# Designing an antibody against a DUF3820 family protein

The surface this antibody covers on its target, a DUF3820 family protein, is mostly helical, with leucines lying among charged and polar side chains. All structures and outcomes here are predictions from models, untested in the laboratory.

Target sequence: MNLGSSPDPNHLIELANYKMPFGKYEGRYLANIPEYYFVWFKQKGFPEGKLGRMMAEMYELKLNGLEGLVQKLIKK

Starting antibody Fv: VH: EVQLVESGGGLVQPGGSLRLSCAASGFSSSYFTSHWVRQAPGKGLEWVASILASVSYTSYADSVKGRFTISADTSKNTAYLQMNSLRAEDTAVYYCARVESVSYGGINQRGFAYWGQGTLVTVSS VL: DIQMTQSPSSLSASVGDRVTITCRASQSISYYLAWYQQKPGKAPKLLIYSASILQSGVPSRFSGSRSGTDFTLTISSLQPEDFATYYCQQAKSGRRTFGQGTKVEIK

Predicted complex (target, then binder):
Amino acid sequence: MNLGSSPDPNHLIELANYKMPFGKYEGRYLANIPEYYFVWFKQKGFPEGKLGRMMAEMYELKLNGLEGLVQKLIKK
Amino acid sequence: EVQLVESGGGLVQPGGSLRLSCAASGFSSSYFTSHWVRQAPGKGLEWVASILASVSYTSYADSVKGRFTISADTSKNTAYLQMNSLRAEDTAVYYCARVESVSYGGINQRGFAYWGQGTLVTVSS
Amino acid sequence: DIQMTQSPSSLSASVGDRVTITCRASQSISYYLAWYQQKPGKAPKLLIYSASILQSGVPSRFSGSRSGTDFTLTISSLQPEDFATYYCQQAKSGRRTFGQGTKVEIK
Repeated sequence: MNLGSSPDPNHLIELANYKMPFGKYEGRYLANIPEYYFVWFKQKGFPEGKLGRMMAEMYELKLNGLEGLVQKLIKK
Repeated sequence: EVQLVESGGGLVQPGGSLRLSCAASGFSSSYFTSHWVRQAPGKGLEWVASILASVSYTSYADSVKGRFTISADTSKNTAYLQMNSLRAEDTAVYYCARVESVSYGGINQRGFAYWGQGTLVTVSS
Repeated sequence: DIQMTQSPSSLSASVGDRVTITCRASQSISYYLAWYQQKPGKAPKLLIYSASILQSGVPSRFSGSRSGTDFTLTISSLQPEDFATYYCQQAKSGRRTFGQGTKVEIK
């Protein structure tokens, strides 16, 4: 993956519309899950695979006050 | 130990260019995020630019948009600020800063917990 | 952008004094407010995040509070090492903005 290039718009749209597949917030868009839930996973370890990568990206956005970047892309 | 070190500052004429570097150590390299903040002599703090490399996102203050470019080389854990078309009002100490990557208690910690020592840019005839 | 109006711009105080510094946000920023301390020639140091939570290693004489869009930093008993300039910062948006700063000087 070449970092520093322009954002892949399909990736941002996919991230924005990714839903939690289990747990307390099952079915909720990751962008709308409270940050404390991501803090717990950060400490425990994010899940393996695509879910874990998406959660780690969303966590970084939330830490920097930028979750609004993807919230605008949520399909209604 | 977590550390940020800026370099590349100096004296330059108006219209000139400089590239600043911010070398980071002790941080996870998987999701690289960096912020630039500047402080003109005797003045307050002004956010300049941010990069979130994992999603290829950059943002700029209106005062520098079109003239400054933020980038990163995640293999070197280093962020860069390319400054073109420099003006006298760009004279400042330039800091790089980062948020804490680990939060406890479920509280969003968006404060800049880590700062470099700063590098001085002087734009003068 | 969200403007942060910080007051006062400076104040003089004695060791032991209770000091308060205020910031007002131009729009709702929820609790996303940080306070920094800066001494001459040094980088800023994070004191408080999320309006009221002390950063690790910050003495308990520092506290922060929020009422709507008004935020207050309080130093309950000023110490010699607290003479510095203090800045608030909104962290609601990625386009961070700072107050203009408050210089706390020895009376």

Antibody residues carry H: for the heavy chain or L: for the light chain, and are numbered sequentially along each. Target residues have no prefix. Each round modifies the running best, initially the starting design.

1. What happens with H:Y31->N and H:V102->I? The pair is predicted to be harmless but no improvement, and is not kept. In CDR-H1, the tyrosine rests against A56, which the smaller asparagine only brushes, and H:T33 loses its backbone hydrogen bond to E60. H:V102, in CDR-H3, has little contact to lose.

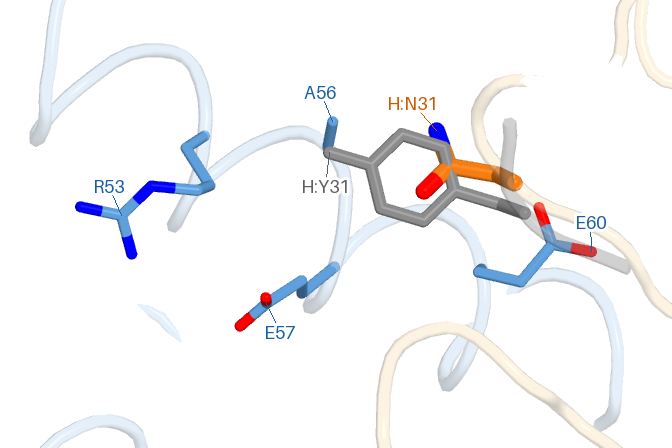
H:Y31->N near A56 and E60, with the old side chain gray, the new one orange and target residues blue. Dashes in these pictures mark polar contacts in a single prediction; the text counts only contacts that most of the models share.

2. How do H:L52->R and H:Y57->K fare? Predicted binding is far weaker, and both are dropped. The original CDR-H2 residues cover L61, L66 and L69. The variant cannot be placed reliably, but two positive charges are probably a poor match for this leucine patch.

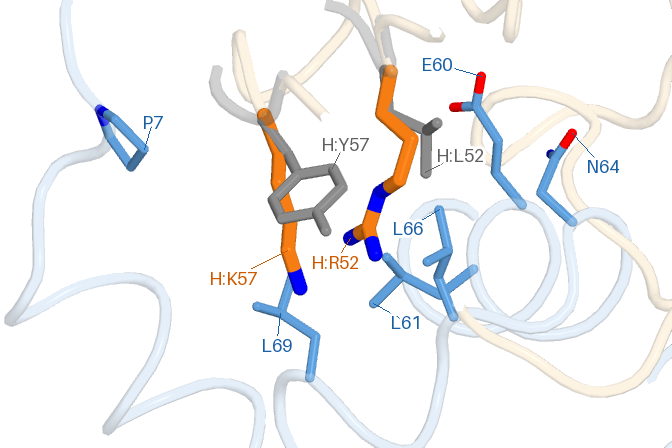
H:L52->R and H:Y57->K, overlaid on the earlier design's pose, near L61, L66 and L69.

3. What about H:N108->R with H:R110->N? This exchange within CDR-H3 underperforms in silico and is set aside. Originally, both residues hydrogen-bond to the K62 backbone, while H:N108 also bonds to E35 and H:R110 forms a salt bridge with E67. The new pose is uncertain, though these polar contacts plausibly depend on each side chain's reach.

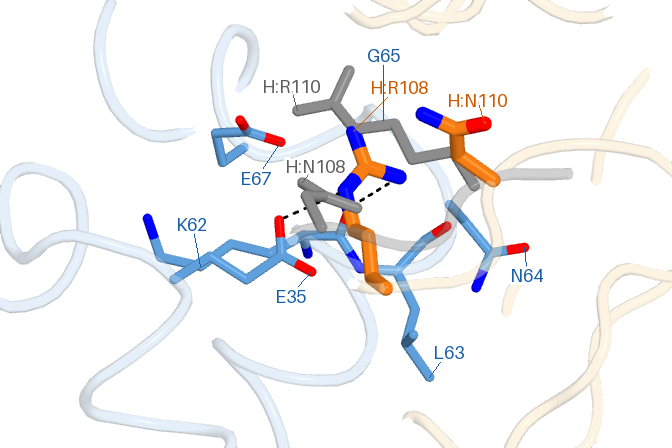
H:N108->R and H:R110->N with E35, K62 and E67.

4. Does H:V99->I make a difference? Predicted binding is about the same, so valine stays. Either side chain lies against L63 from CDR-H3. The extra carbon finds no new partner, and H:T33 loses some contact with E60.

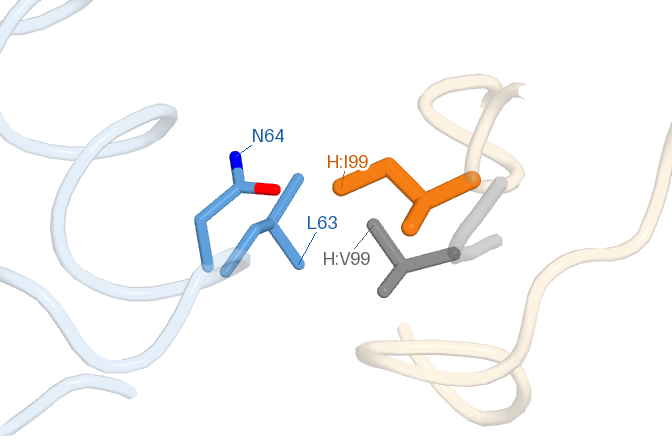
H:V99->I beside L63 and N64.

5. What does H:S54->R do? It is predicted to be neutral and is not adopted. In CDR-H2, serine's hydrogen bond to E60 becomes a salt bridge, and the arginine lies along A56 and E57. The cost of immobilizing and desolvating a long, charged side chain may cancel those gains.

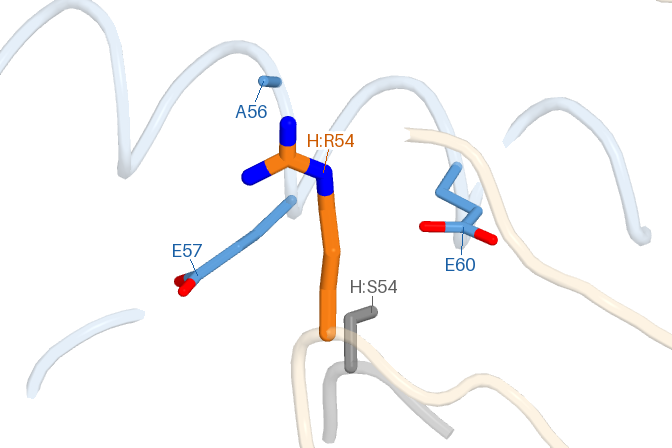
H:S54->R with A56, E57 and E60.

6. How does the combination H:L52->I, H:Y57->V and H:R110->I compare? It underperforms the running best in silico and is discarded. No dependable pose emerges. Beta-branched residues may fit the leucine patch less well, and isoleucine cannot reproduce arginine's salt bridge to E67, but the effects cannot be separated.

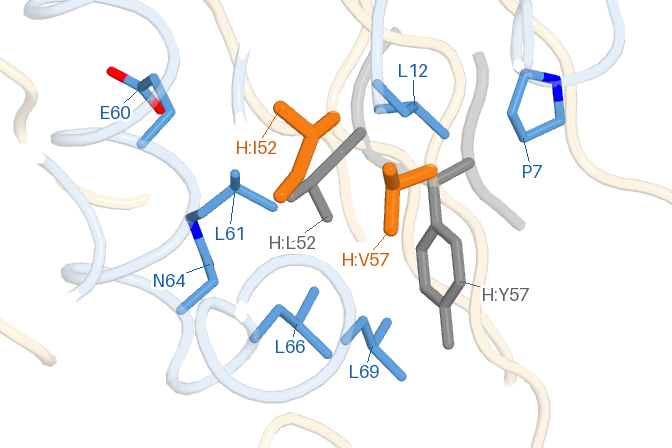
H:L52->I and H:Y57->V near L61, L66 and L69.

7. What follows from H:T33->S, H:V55->L and H:V102->Y? Predicted binding is stronger, making this the running best. H:S33 keeps the backbone hydrogen bond to E60, while its side chain bonds to N64 instead of E60. H:L55 retains E57 and trades L12 for L61, whereas H:Y102 only grazes K42. L:R96 gains hydrogen bonds to N64 and the L63 backbone. A better fit around L61 and N64 may explain the gain, though no single replacement can claim it.

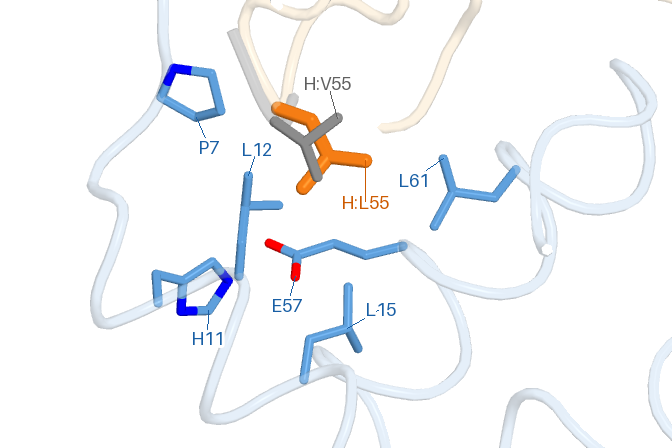
H:V55->L among L12, E57 and L61.

8. What is the effect of H:S101->D? It is predicted to be very harmful, so serine remains. The aspartate forms a salt bridge with K42 and a hydrogen bond to Y59, but this CDR-H3 position loses its backbone bond to Y59, as does H:S33 to E60. The new charge pairing apparently cannot make up for disturbed backbone contacts.

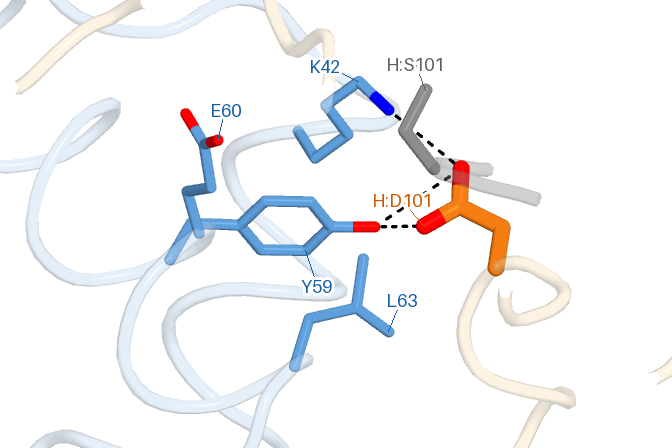
H:S101->D with K42, Y59 and E60.

9. Where do H:S33->T and L:K92->V lead? They lead to weaker predicted binding, and neither is kept. Threonine adds contact with E60 and N64, yet H:L52 loses its packing against N64 and L66, and H:S103 its backbone bond to Q43. Either residue at L:92 only skims G65. The restored methyl group may displace neighbours, although the light-chain replacement could also contribute.

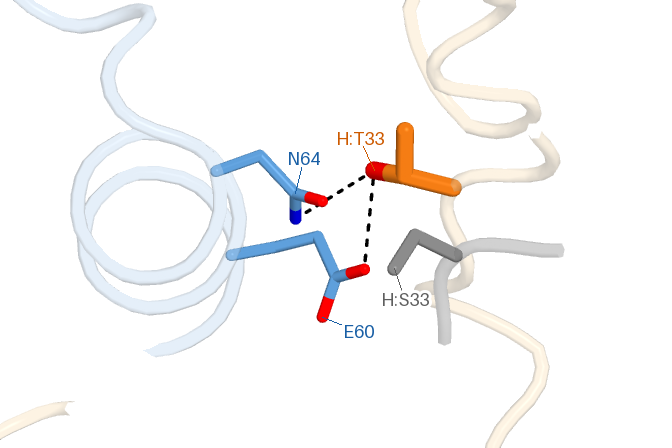
H:S33->T beside E60 and N64.

10. What comes of H:L52->A, H:T58->Y and H:S101->L? The variant underperforms by a wide margin in silico and is dropped. H:L52 nestles against E60, L61, N64 and L66, a surface alanine hardly reaches. H:Y58 only brushes L3 and S5, and H:L101 preserves the backbone bond to Y59. Lost leucine packing is a likely cause, but bulk at H:101 may also matter.

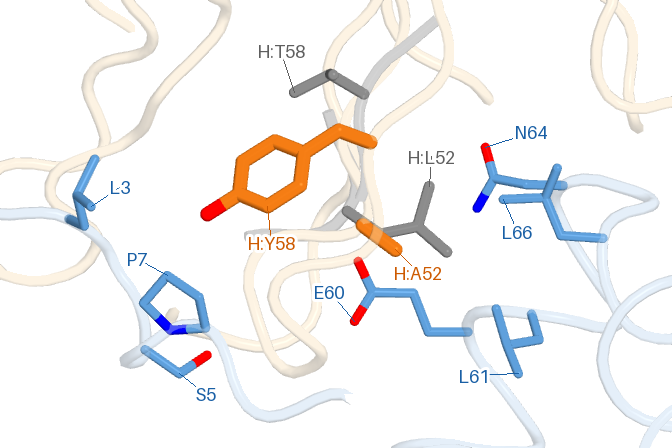
H:L52->A and H:T58->Y with L3, S5, L61 and L66.

11. How does the design respond to H:F32->I, H:Y102->F and L:Y32->M? Together they are predicted to be harmful, and the running best stands. H:F102 settles against K42, and H:32 stays marginal to the interface. Methionine, however, loses the CDR-L1 tyrosine's hydrogen bond to E35, and L:R96 lets go of N64. These polar losses may outweigh the added packing.

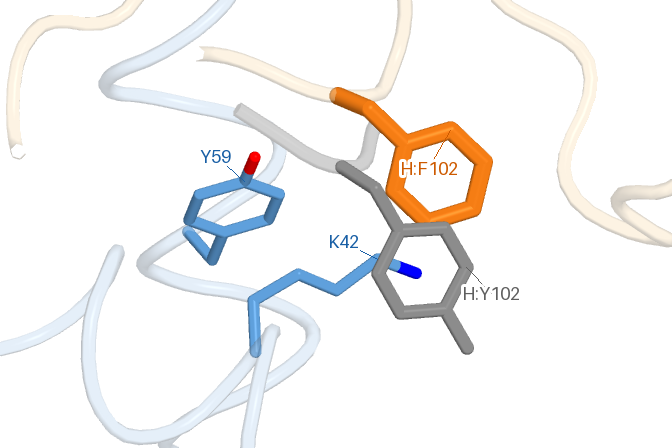
H:Y102->F near K42 and Y59.

12. Does H:Y31->W change anything? Predicted binding weakens, so tyrosine is retained. Tryptophan extends the contact from A56 and E57 to R53 and E60, but L:R96 loses its bonds to L63 and N64. The larger ring may shift the antibody at the expense of contacts elsewhere.

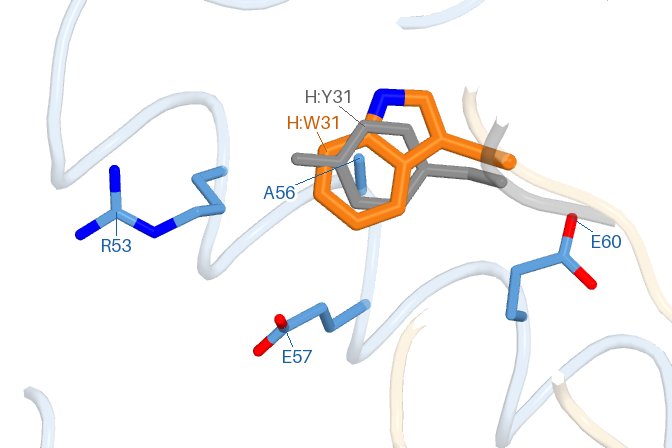
H:Y31->W with R53, A56, E57 and E60.

13. What do H:S101->G and H:N108->M bring? The pair outperforms the running best in silico and is carried forward. Glycine keeps the backbone bond to Y59. Methionine gives up asparagine's hydrogen bond to E35, but lies against Y59 and K62 as well as E35 and L63. L:R96 loses its bond to L63. A flexible, nonpolar chain plausibly fills this site better, though glycine may share the credit.

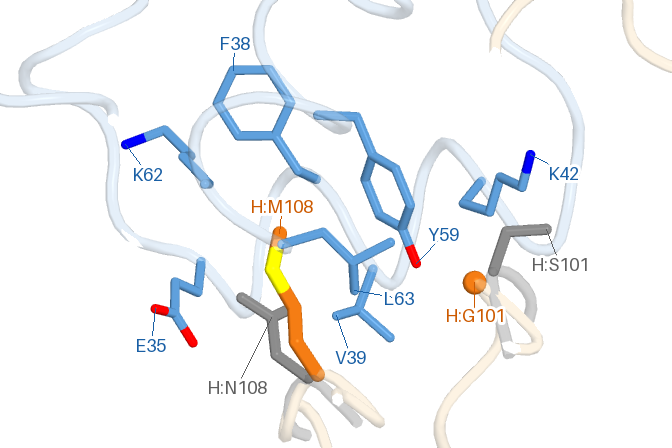
H:N108->M and H:S101->G among E35, Y59, K62 and L63.

14. How does H:V99->P fare? It is predicted to be helpful and joins the running best. Proline sits against L63 just as valine does, so the contacts do not explain the gain. Since isoleucine makes no difference in round 4, proline's restraint of the CDR-H3 backbone is a likelier reason than hydrophobic bulk.

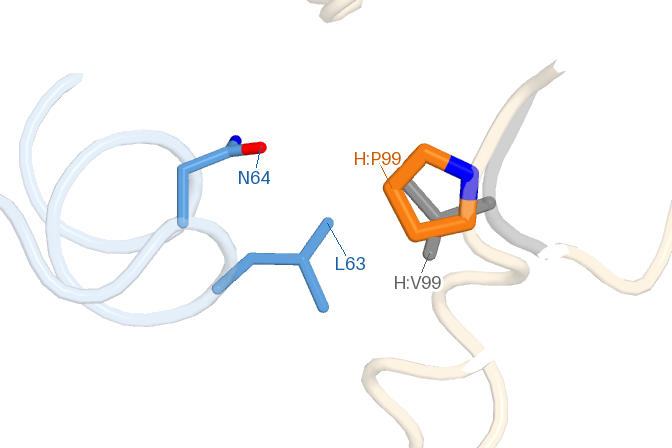
H:V99->P beside L63 and N64.

15. What about H:S56->G, H:E100->G and L:S93->T? Predicted binding is essentially unchanged, and they are not adopted. These positions have at most glancing contact, before or after. H:Y102 gains packing against V39 and K42, perhaps offsetting the loss of the H:S103 bond to Q43 and the H:M108 contact with V39.

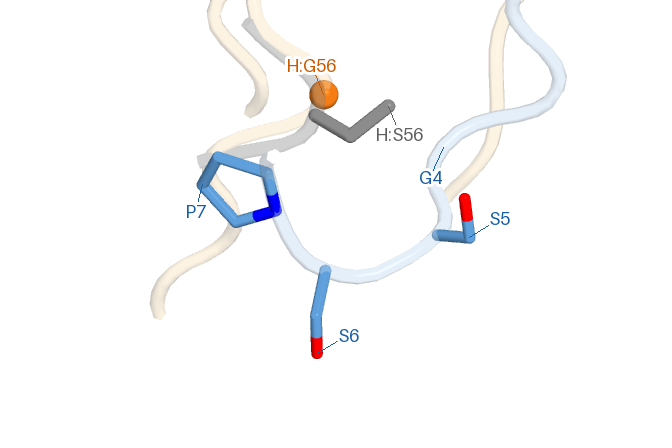
H:S56->G near S5, S6 and P7.

16. What results from H:S29->D, H:S34->I and H:I107->T? The set underperforms in silico and is left out. Neither CDR-H1 position touches the target consistently, and H:107 only grazes V39 in both forms. L:G94 loses its backbone-to-backbone hydrogen bond with N64, suggesting an indirect effect that the replaced residues' own contacts do not explain.

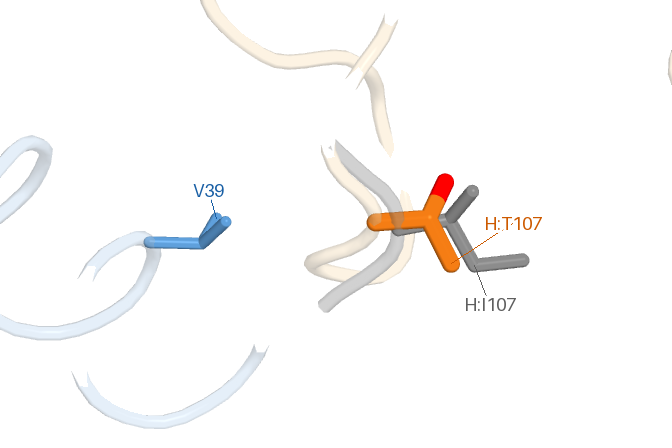
H:I107->T beside V39.

The overall best is the design from round 14, whose predicted binding is far stronger than the starting antibody's. It carries H:T33->S, H:V55->L, H:V99->P, H:S101->G, H:V102->Y and H:N108->M.

Final sequence: VH: EVQLVESGGGLVQPGGSLRLSCAASGFSSSYFSSHWVRQAPGKGLEWVASILASLSYTSYADSVKGRFTISADTSKNTAYLQMNSLRAEDTAVYYCARPEGYSYGGIMQRGFAYWGQGTLVTVSS VL: DIQMTQSPSSLSASVGDRVTITCRASQSISYYLAWYQQKPGKAPKLLIYSASILQSGVPSRFSGSRSGTDFTLTISSLQPEDFATYYCQQAKSGRRTFGQGTKVEIK

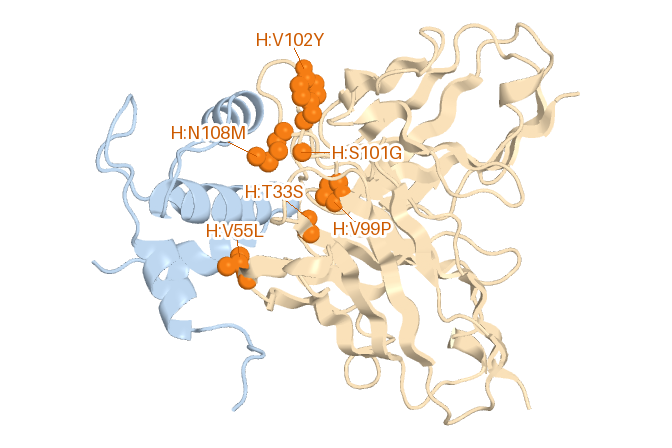
The final complex, with the target pale blue, the antibody pale orange and side chains that differ from the start as orange spheres.

The predictions favor hydrophobic cover for L61, L66 and L69, supplied by leucines at H:52 and H:55 and tyrosine at H:57. Beside that patch, they favor hydrogen-bond partners for E60 and N64: the small H:S33 reaches both, while H:H35 and the L:G94 backbone also hold N64.

In CDR-H3, the preferred combination is proline at H:99 against L63, glycine at H:101 with its backbone bonded to Y59, and methionine at H:108 spanning E35, V39, Y59, K62 and L63. Around these, H:R110 and L:Y32 provide polar partners for E35.

The predictions argue against aspartate at H:101 and tryptophan at H:31. Less directly, because these replacements come in groups, they also discourage charged or smaller side chains over the leucine patch, and removing H:R110 or L:Y32. Added local contact is a poor guide when hydrogen bonds elsewhere in the interface are lost.